How does a binder grip a surface where greasy side chains lie among acids and bases? This site on a protein adenylyltransferase poses that problem to a nanobody, which must cover nonpolar patches while paying for any charge it takes out of water. Every structure and binding effect described here is computed, not measured.

Target sequence: MEKLRIDLPIEKIEDFCKKWKIQEFALFGSVLREDFRHDSDIDILVTFSEEAKHTLFDLVHMENELKEIFGREVDIVSRRGIETSRNYIRRNAILNSAEAVYAA

Starting nanobody: QVQLQESGGGLVQAGGSLRLSCAASGSLLVKFDFDWDRQAPGKQRELVATILTRGRFAYADSVKGRFTISRDNAKNTVYLQMNSLKPEDTAVYYCNAFLDFTKALKADYWGQGTQVTVSS

Computed backbone of the complex, before any changes:
């Protein structure tokens, strides 16, 4: 994809999503733009299954696993969470730019 | 649990400045995003500024260029520097800490608010 500024380890992303009950894994932010740097964070939008009951410790584990997969810091945002967020500035910026790279 | 306490409000003349502080306590605060909201008399609460866990920020159009949000993770404190204040900035200002991840992991904590009054 011409927009994407990194090579995607698709098999590792798929395994991660199955482990953590993720139905859709999308990228947004600078990884899709020309201003992406080698030290830029990876912004990730995920859609969890309806049954997911992850804890705050699970979030920390997910971030650490993705950091190993991508070799950089990551920021994970839940689609279901952001769609109902009163932070309309953040919601609009994320939902208008995100590009799915895995769907179950 | 997360608890939030705002401070720094007061009476100021138009054109003046105030710095609001939101002191946070609780576990894993670095995983929370923070907002400043305000509510003027007779109006609905509105988002003013937001700062994310990695320091990214955004502002409502009405305050852009005049207000600056920042966070100090070592002190667990979020700030709102308000410059060039106008009478229409008069409101109770609320700090909000939120985490919005899954249906089972959502949190939304509010402070009690601090009054800002801008006189002409």
């Amino acid at each position: 994809m011409e927009k994407l500024r990194i090579d995607l380890p698709i098999e590792k992303i798929e395994d991660f999503c199955k482990k953590w009950k993720i139905q859709e894994f999308a990228l947004f932010g600078s990884v899709l733009r020309e201003d992406f740097r080698h030290d830029s964070d990876i912004d990730i939008l995920v859609t969890f299954s309806e049954e997911a009951k992850h804890t705050l410790f699970d979030l920390v584990h997910m971030e650490n696993e993705l950091k190993e997969i991508f070799g950089r810091e990551v920021d994970i945002v839940s689609r279901r969470g952001i769609e109902t967020s009163r932070n309309y500035i953040r919601r609009n910026a994320i939902l208008n730019s995100a590009e799915a790279v895995y769907a179950a | 649990q997360v608890q939030l306490q705002e401070s720094g409000g007061g009476l100021v003349q138009a054109g003046g400045s105030l710095r609001l502080s939101c002191a946070a306590s609780g576990s894993l605060l670095v995983k929370f995003d923070f907002d400043w909201d305000r509510q003027a008399p007779g109006k609905q609460r509105e988002l003013v500024a937001t700062i994310l866990t990695r320091g990214r920020f955004a502002y409502a159009d009405s305050v852009k260029g005049r207000f600056t949000i920042s966070r100090d993770n070592a002190k667990n404190t979020v700030y709102l520097q308000m410059n060039s204040l106008k009478p229409e900035d008069t409101a109770v200002y609320y700090c909000n800490a939120f985490l919005d991840f899954t249906k089972a992991l959502k949190a939304d904590y509010w402070g009690q608010g601090t009054q800002v009054t801008v006189s002409s």

Numbering runs sequentially along each chain, not by an antibody scheme. All mutations are in the nanobody, and each trial is compared with the parent sequence, the best design so far.

Trial 1. What does A104N do in CDR3?

Result: Predicted affinity is about unchanged. Like alanine, asparagine rests against target Lys53, and it adds a hydrogen bond to the backbone of target His54. Elsewhere, binder Arg54 loses a backbone hydrogen bond to the target. The parent sequence stays.

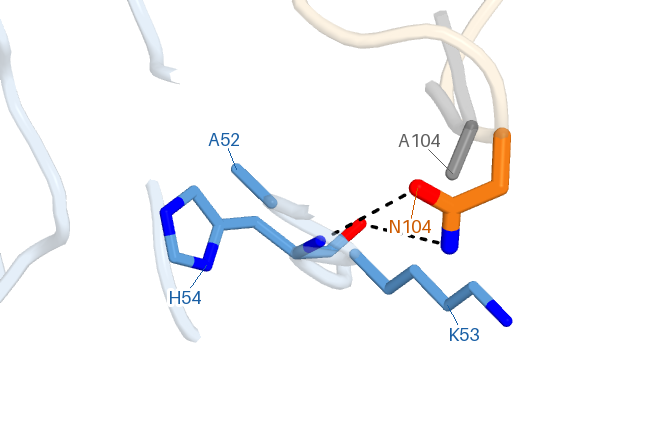
A104N beside target Ala52, Lys53 and His54, with the old side chain gray, the new one orange and target residues blue. Only one of the repeated predictions is pictured each time, with dashes for its possible hydrogen bonds; only those that persist from model to model count as bonds in the text.

Trial 2. How do R54K and Y59F in CDR2 fare with T102S and K103E in CDR3?

Result: The set is predicted to be tolerated, without a gain, and is not kept. Lysine retains arginine's salt bridge to target Glu73 but not to Asp41. Serine only grazes target Phe48 and His54, where threonine packed, and Glu103 gives up the bridge to target Glu50. Either ring at 59 merely brushes target Ile89.

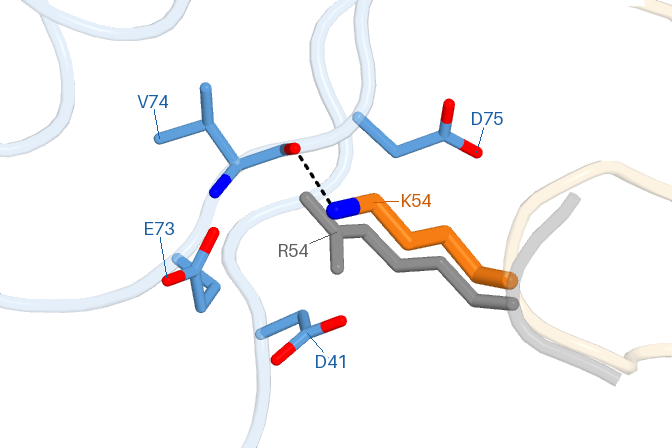
R54K near target Asp41, Glu73, Val74 and Asp75.

Trial 3. What follows from T50A and R54L in CDR2?

Result: The pair ranks level with the parent sequence, which stays. Alanine cannot make threonine's hydrogen bond to target Asn87. Leucine still lies against target Asp41 but forms no salt bridges, suggesting that arginine's charge is dispensable here.

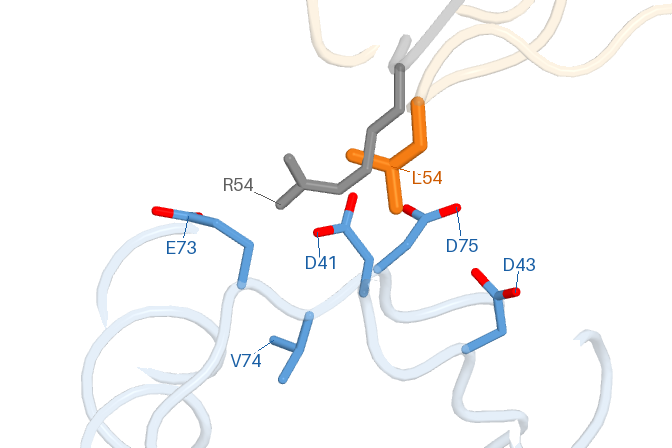
R54L near target Asp41, Glu73 and Asp75.

Trial 4. What about Y59R in CDR2 with N96D in CDR3?

Result: No real change in binding is predicted, and neither is kept. Position 96 trades a hydrogen bond for a salt bridge to target Arg86, while binder Trp110 loses its contact with that arginine. Position 59 still only skims target Ile89.

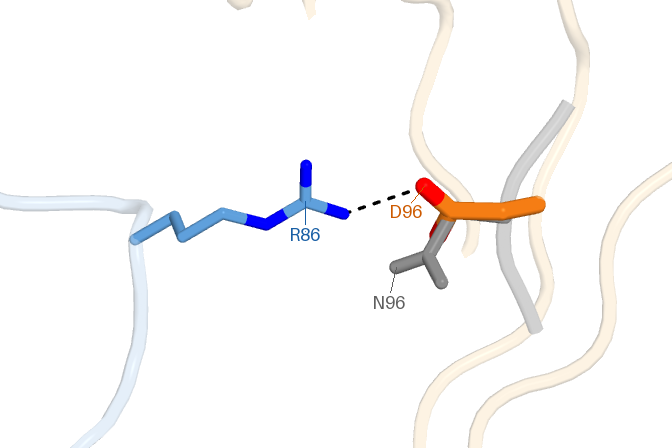
N96D beside target Arg86.

Trial 5. How does R56F in CDR2 affect binding?

Result: It is expected neither to help nor to hurt, and is set aside. The salt bridge to target Asp43 goes, but the ring settles on target Ala93 and binder Phe98 meets target Arg90, which may compensate.

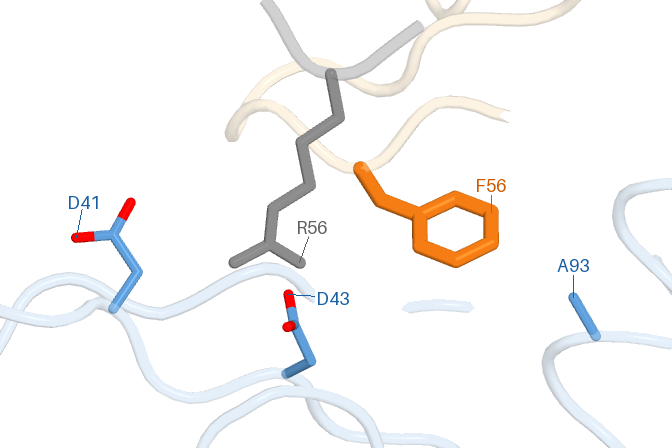
R56F with target Asp41, Asp43 and Ala93.

Trial 6. What happens with L52T in CDR2?

Result: This design is predicted to bind better and becomes the parent sequence. The smaller, more polar threonine lies against target Arg90, as leucine did. Binder Lys31 gains contact with target Leu59, and binder Asp100 a backbone hydrogen bond with target Ser78, but other contacts disappear, including binder Thr50's hydrogen bond to target Asn87. The contacts offer no clear explanation.

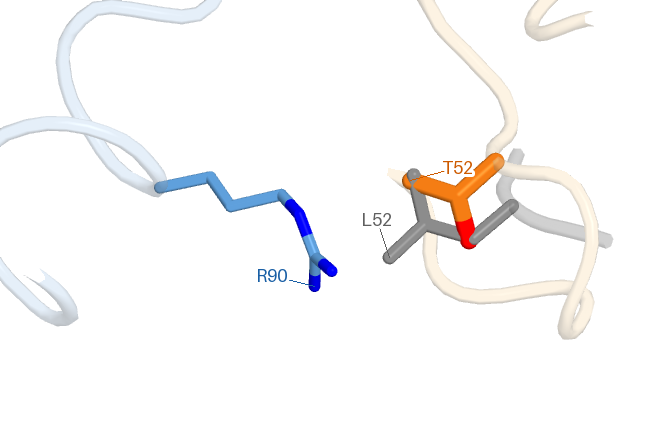
L52T beside target Arg90.

Trial 7. What do D35T in CDR1 and R56D in CDR2 do together?

Result: Predicted affinity decreases, so both are dropped. Position 35 exchanges its salt bridge to target Arg86 for a hydrogen bond. Arg56 was bridging target Asp43 and Asp75, and aspartate finds no stable partner, plausibly because those acids repel it. Either mutation could be responsible.

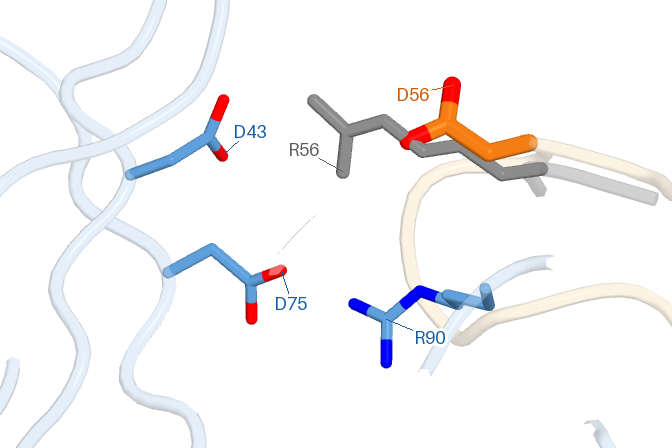
R56D with target Asp43, Asp75 and Arg90.

Trial 8. How does CDR3 respond to F101W and A104P?

Result: The pair is predicted to be tolerated, and the parent sequence stands. Tryptophan keeps phenylalanine's contacts with target Phe48, Leu59, Ile76 and Ser78, but loses Met62 and the backbone hydrogen bond to Ser78. Proline only grazes target Lys53. Renewed packing of binder Leu47 on the target may offset these losses.

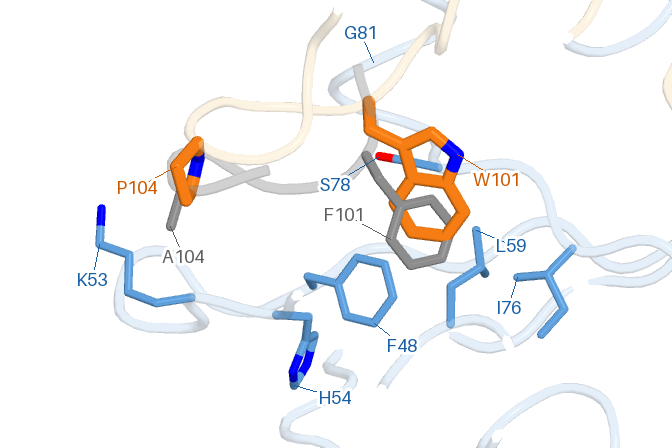
F101W and A104P among target Phe48, Lys53, His54, Leu59, Ile76 and Ser78.

Trial 9. What is the effect of V30R in CDR1?

Result: Predicted affinity holds steady, and valine stays. Neither side chain makes lasting contact with the target, so the added charge presumably has nothing to act on.

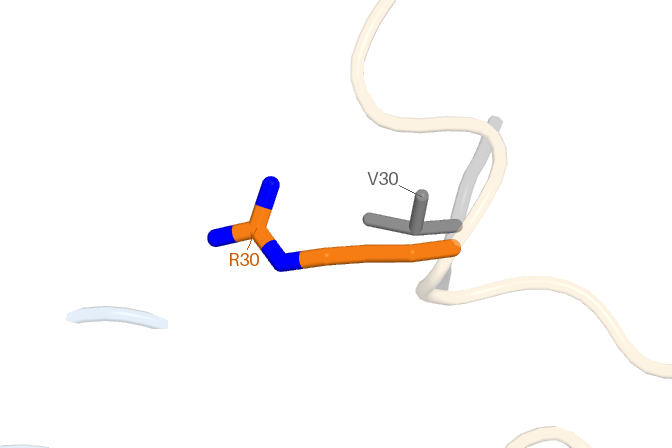
V30R, with no target residue close enough to draw.

Trial 10. What comes of R54K and R56E in CDR2 with D100T and T102N in CDR3?

Result: The combination is predicted to bind worse and is discarded. Lys54 takes over the bridges to target Asp43 and Asp75, while Glu56 turns to target Arg90. Asp100 engaged target Ser78, Arg80, Gly81 and Thr84, whereas threonine touches only Gly81. Asn102 keeps target Phe48 but loses His54. The looser CDR3 may be the cost, though no mutation is isolated.

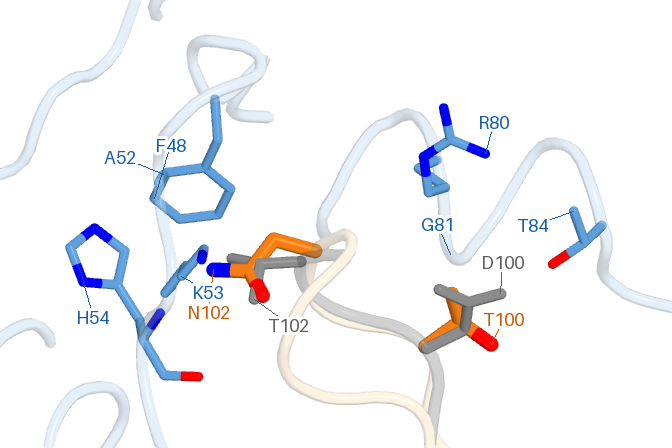
D100T and T102N near target Phe48, His54, Arg80, Gly81 and Thr84.

Trial 11. How do D33P in CDR1 and D100N in CDR3 fare?

Result: Predicted affinity increases sharply, giving a new parent sequence. Asparagine replaces aspartate's salt bridge to target Arg80 with a hydrogen bond and keeps the bonds to target Ser78, Gly81 and Thr84. Position 33 has no steady contact before or after, though proline might stiffen its loop. Binder Leu47 regains target Asn87, Tyr88 and Ile89. Shedding two poorly compensated charges may help, but the credit cannot be divided.

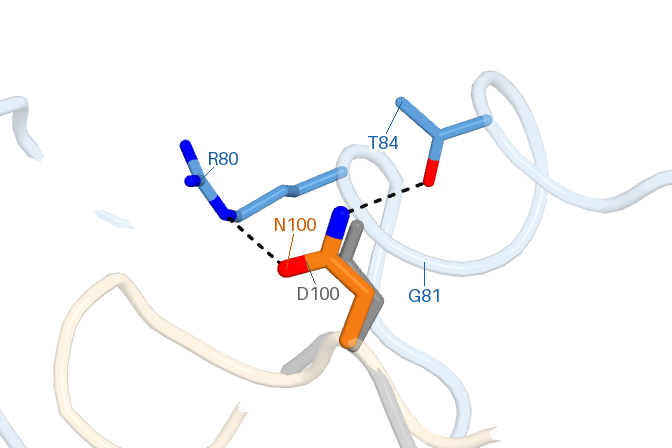
D100N with target Arg80, Gly81 and Thr84.

Trial 12. What do G55R and R56F do in CDR2?

Result: The design ranks lower and is not kept. Position 55 makes no stable contact either way. Phenylalanine lies on target Arg90, abandoning salt bridges to target Asp41, Asp43 and Asp75. R56F alone was neutral in trial 5, so either Arg56 now matters more or losing the flexible glycine is costly.

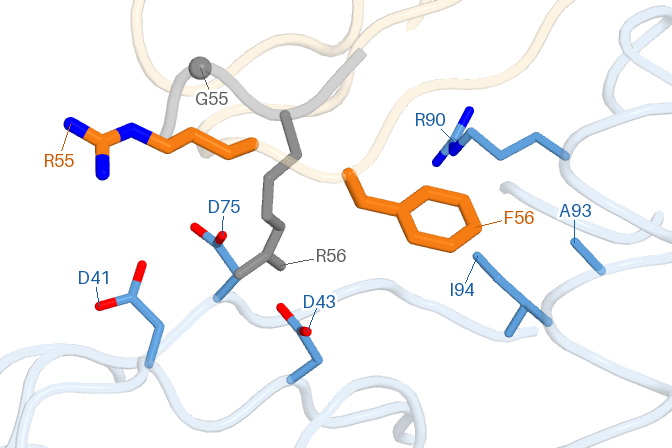
R56F and G55R near target Asp41, Asp43, Asp75 and Arg90.

Trial 13. What does T50A do on its own?

Result: It is predicted to be severely damaging, so threonine stays. Thr50 packs against target Asn87 and hydrogen-bonds to it, whereas the alanine variant yields no reliable model of the complex. The same mutation was tolerated alongside R54L in trial 3, so its cost appears to depend on the surrounding sequence.

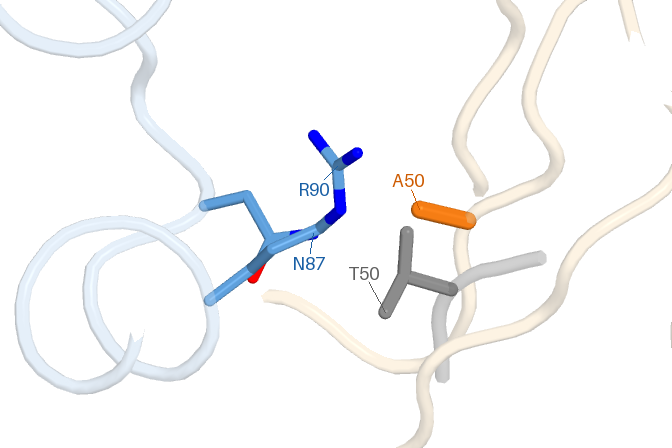
T50A near target Asn87 and Arg90.

Trial 14. What about D35E in CDR1 with K106E in CDR3?

Result: The pair ranks far lower and is dropped. In the parent sequence, Asp35 bridges to target Arg86, and Lys106 sits near the like charge of target Arg80. The variant cannot be placed on the target with confidence, leaving no contacts to interpret. Glutamate might be too long at 35, but K106E could equally be the cause.

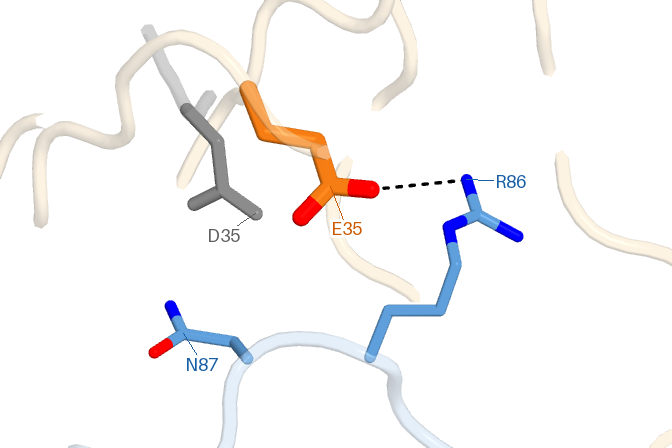
D35E near target Arg86 and Asn87.

Trial 15. How do K31H in CDR1, R54L in CDR2, and N100L and F101L in CDR3 act together?

Result: They are predicted to be advantageous, and all enter the parent sequence. His31 hydrogen-bonds to target Glu63, where lysine made a salt bridge, and packs on target Val60 instead of Leu56. Leu54 lies along target Asp41, Glu73, Val74 and Asp75 without arginine's bridges. Leu100 gives up hydrogen bonds to target Arg80, Gly81 and Thr84 but covers the first two and keeps the backbone bond to Ser78. Leu101 reaches less far than phenylalanine, retaining only target Phe48 and Leu59. Having fewer polar groups to pull from water may help, though no single mutation can be credited.

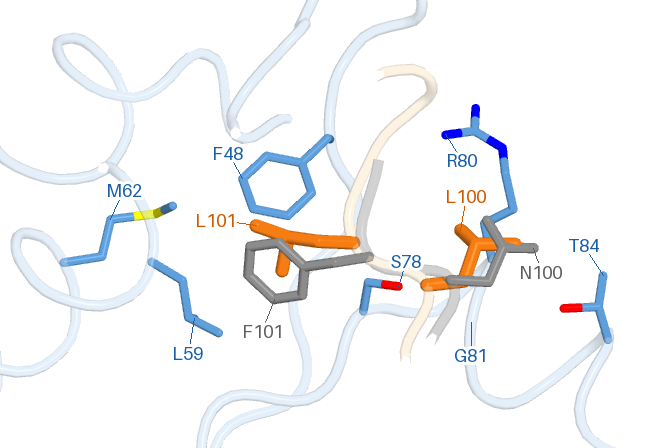
F101L and N100L among target Phe48, Leu59, Ser78, Arg80 and Gly81.

Trial 16. What does N96D do by itself?

Result: It is expected to hurt greatly, and asparagine stays. Asn96 packs against target Arg86 and hydrogen-bonds to it, while aspartate hardly reaches it. Binder Asp35 and Asp37 also pair with that arginine, so another acid may be costly unless it forms its own salt bridge, as it did in trial 4.

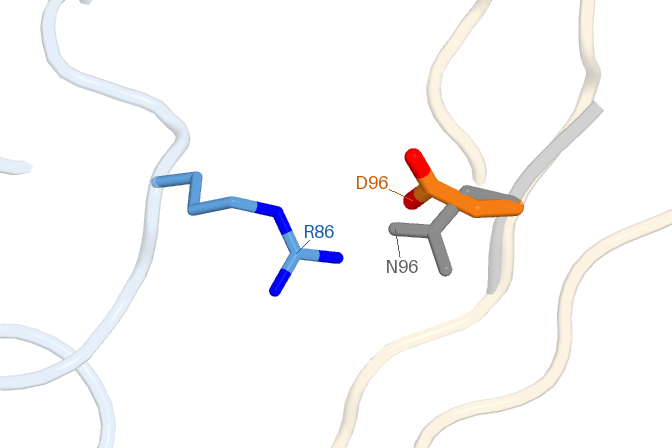
N96D next to target Arg86.

Trial 17. What does F98Y do in CDR3?

Result: It ranks about the same and is not kept. The ring still rests on target Ser85, and tyrosine adds hydrogen bonds to target Thr84 and the Gly81 backbone. These may merely replace bonds to water.

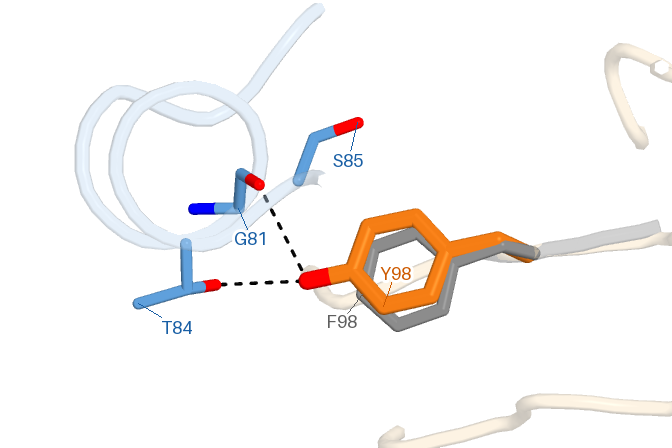
F98Y with target Gly81, Thr84 and Ser85.

The best design overall comes from trial 15. It carries K31H, D33P, L52T, R54L, D100L and F101L, has a confidently modelled interface, and is predicted to bind far better than the start.

Final nanobody: QVQLQESGGGLVQAGGSLRLSCAASGSLLVHFPFDWDRQAPGKQRELVATITTLGRFAYADSVKGRFTISRDNAKNTVYLQMNSLKPEDTAVYYCNAFLLLTKALKADYWGQGTQVTVSS

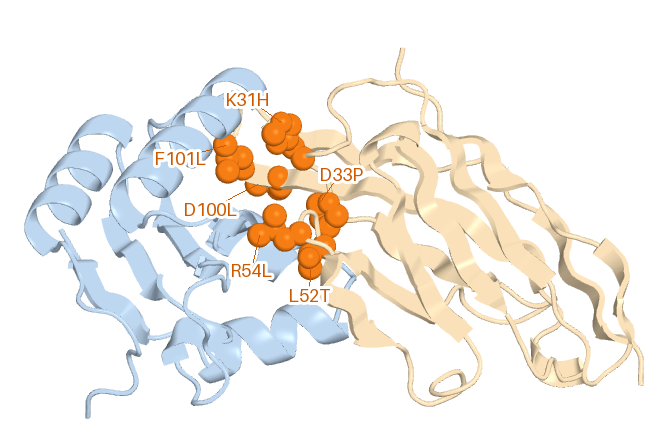
The final complex, with the target pale blue, the binder pale orange and side chains that differ from the start as orange spheres.

What, then, does this target want? The predictions favor surrounding its Arg86 with binder Asp35, Asp37, a neutral Asn96 and Trp110. Binder Thr50 supplies a hydroxyl for target Asn87, Leu47 covers target Asn87 to Ile89, and a small threonine at 52 meets target Arg90. The target's Phe48, Leu56 and Leu59 take nonpolar side chains, here binder Leu28, Phe32, Leu101 and Leu105. Arginine at binder position 56 suits the acidic patch around target Asp43, while uncharged residues serve at 31, 54 and 100.

In the later designs, the predictions argue against alanine at 50 and an acid at 96. Less certainly, since these were tried only in combination, they disfavor replacing Asp35 or putting an acid at 56. Extra hydrogen bonds from 98 or 104 bring no predicted gain, and a mutation tolerated in one parent sequence can be damaging in another.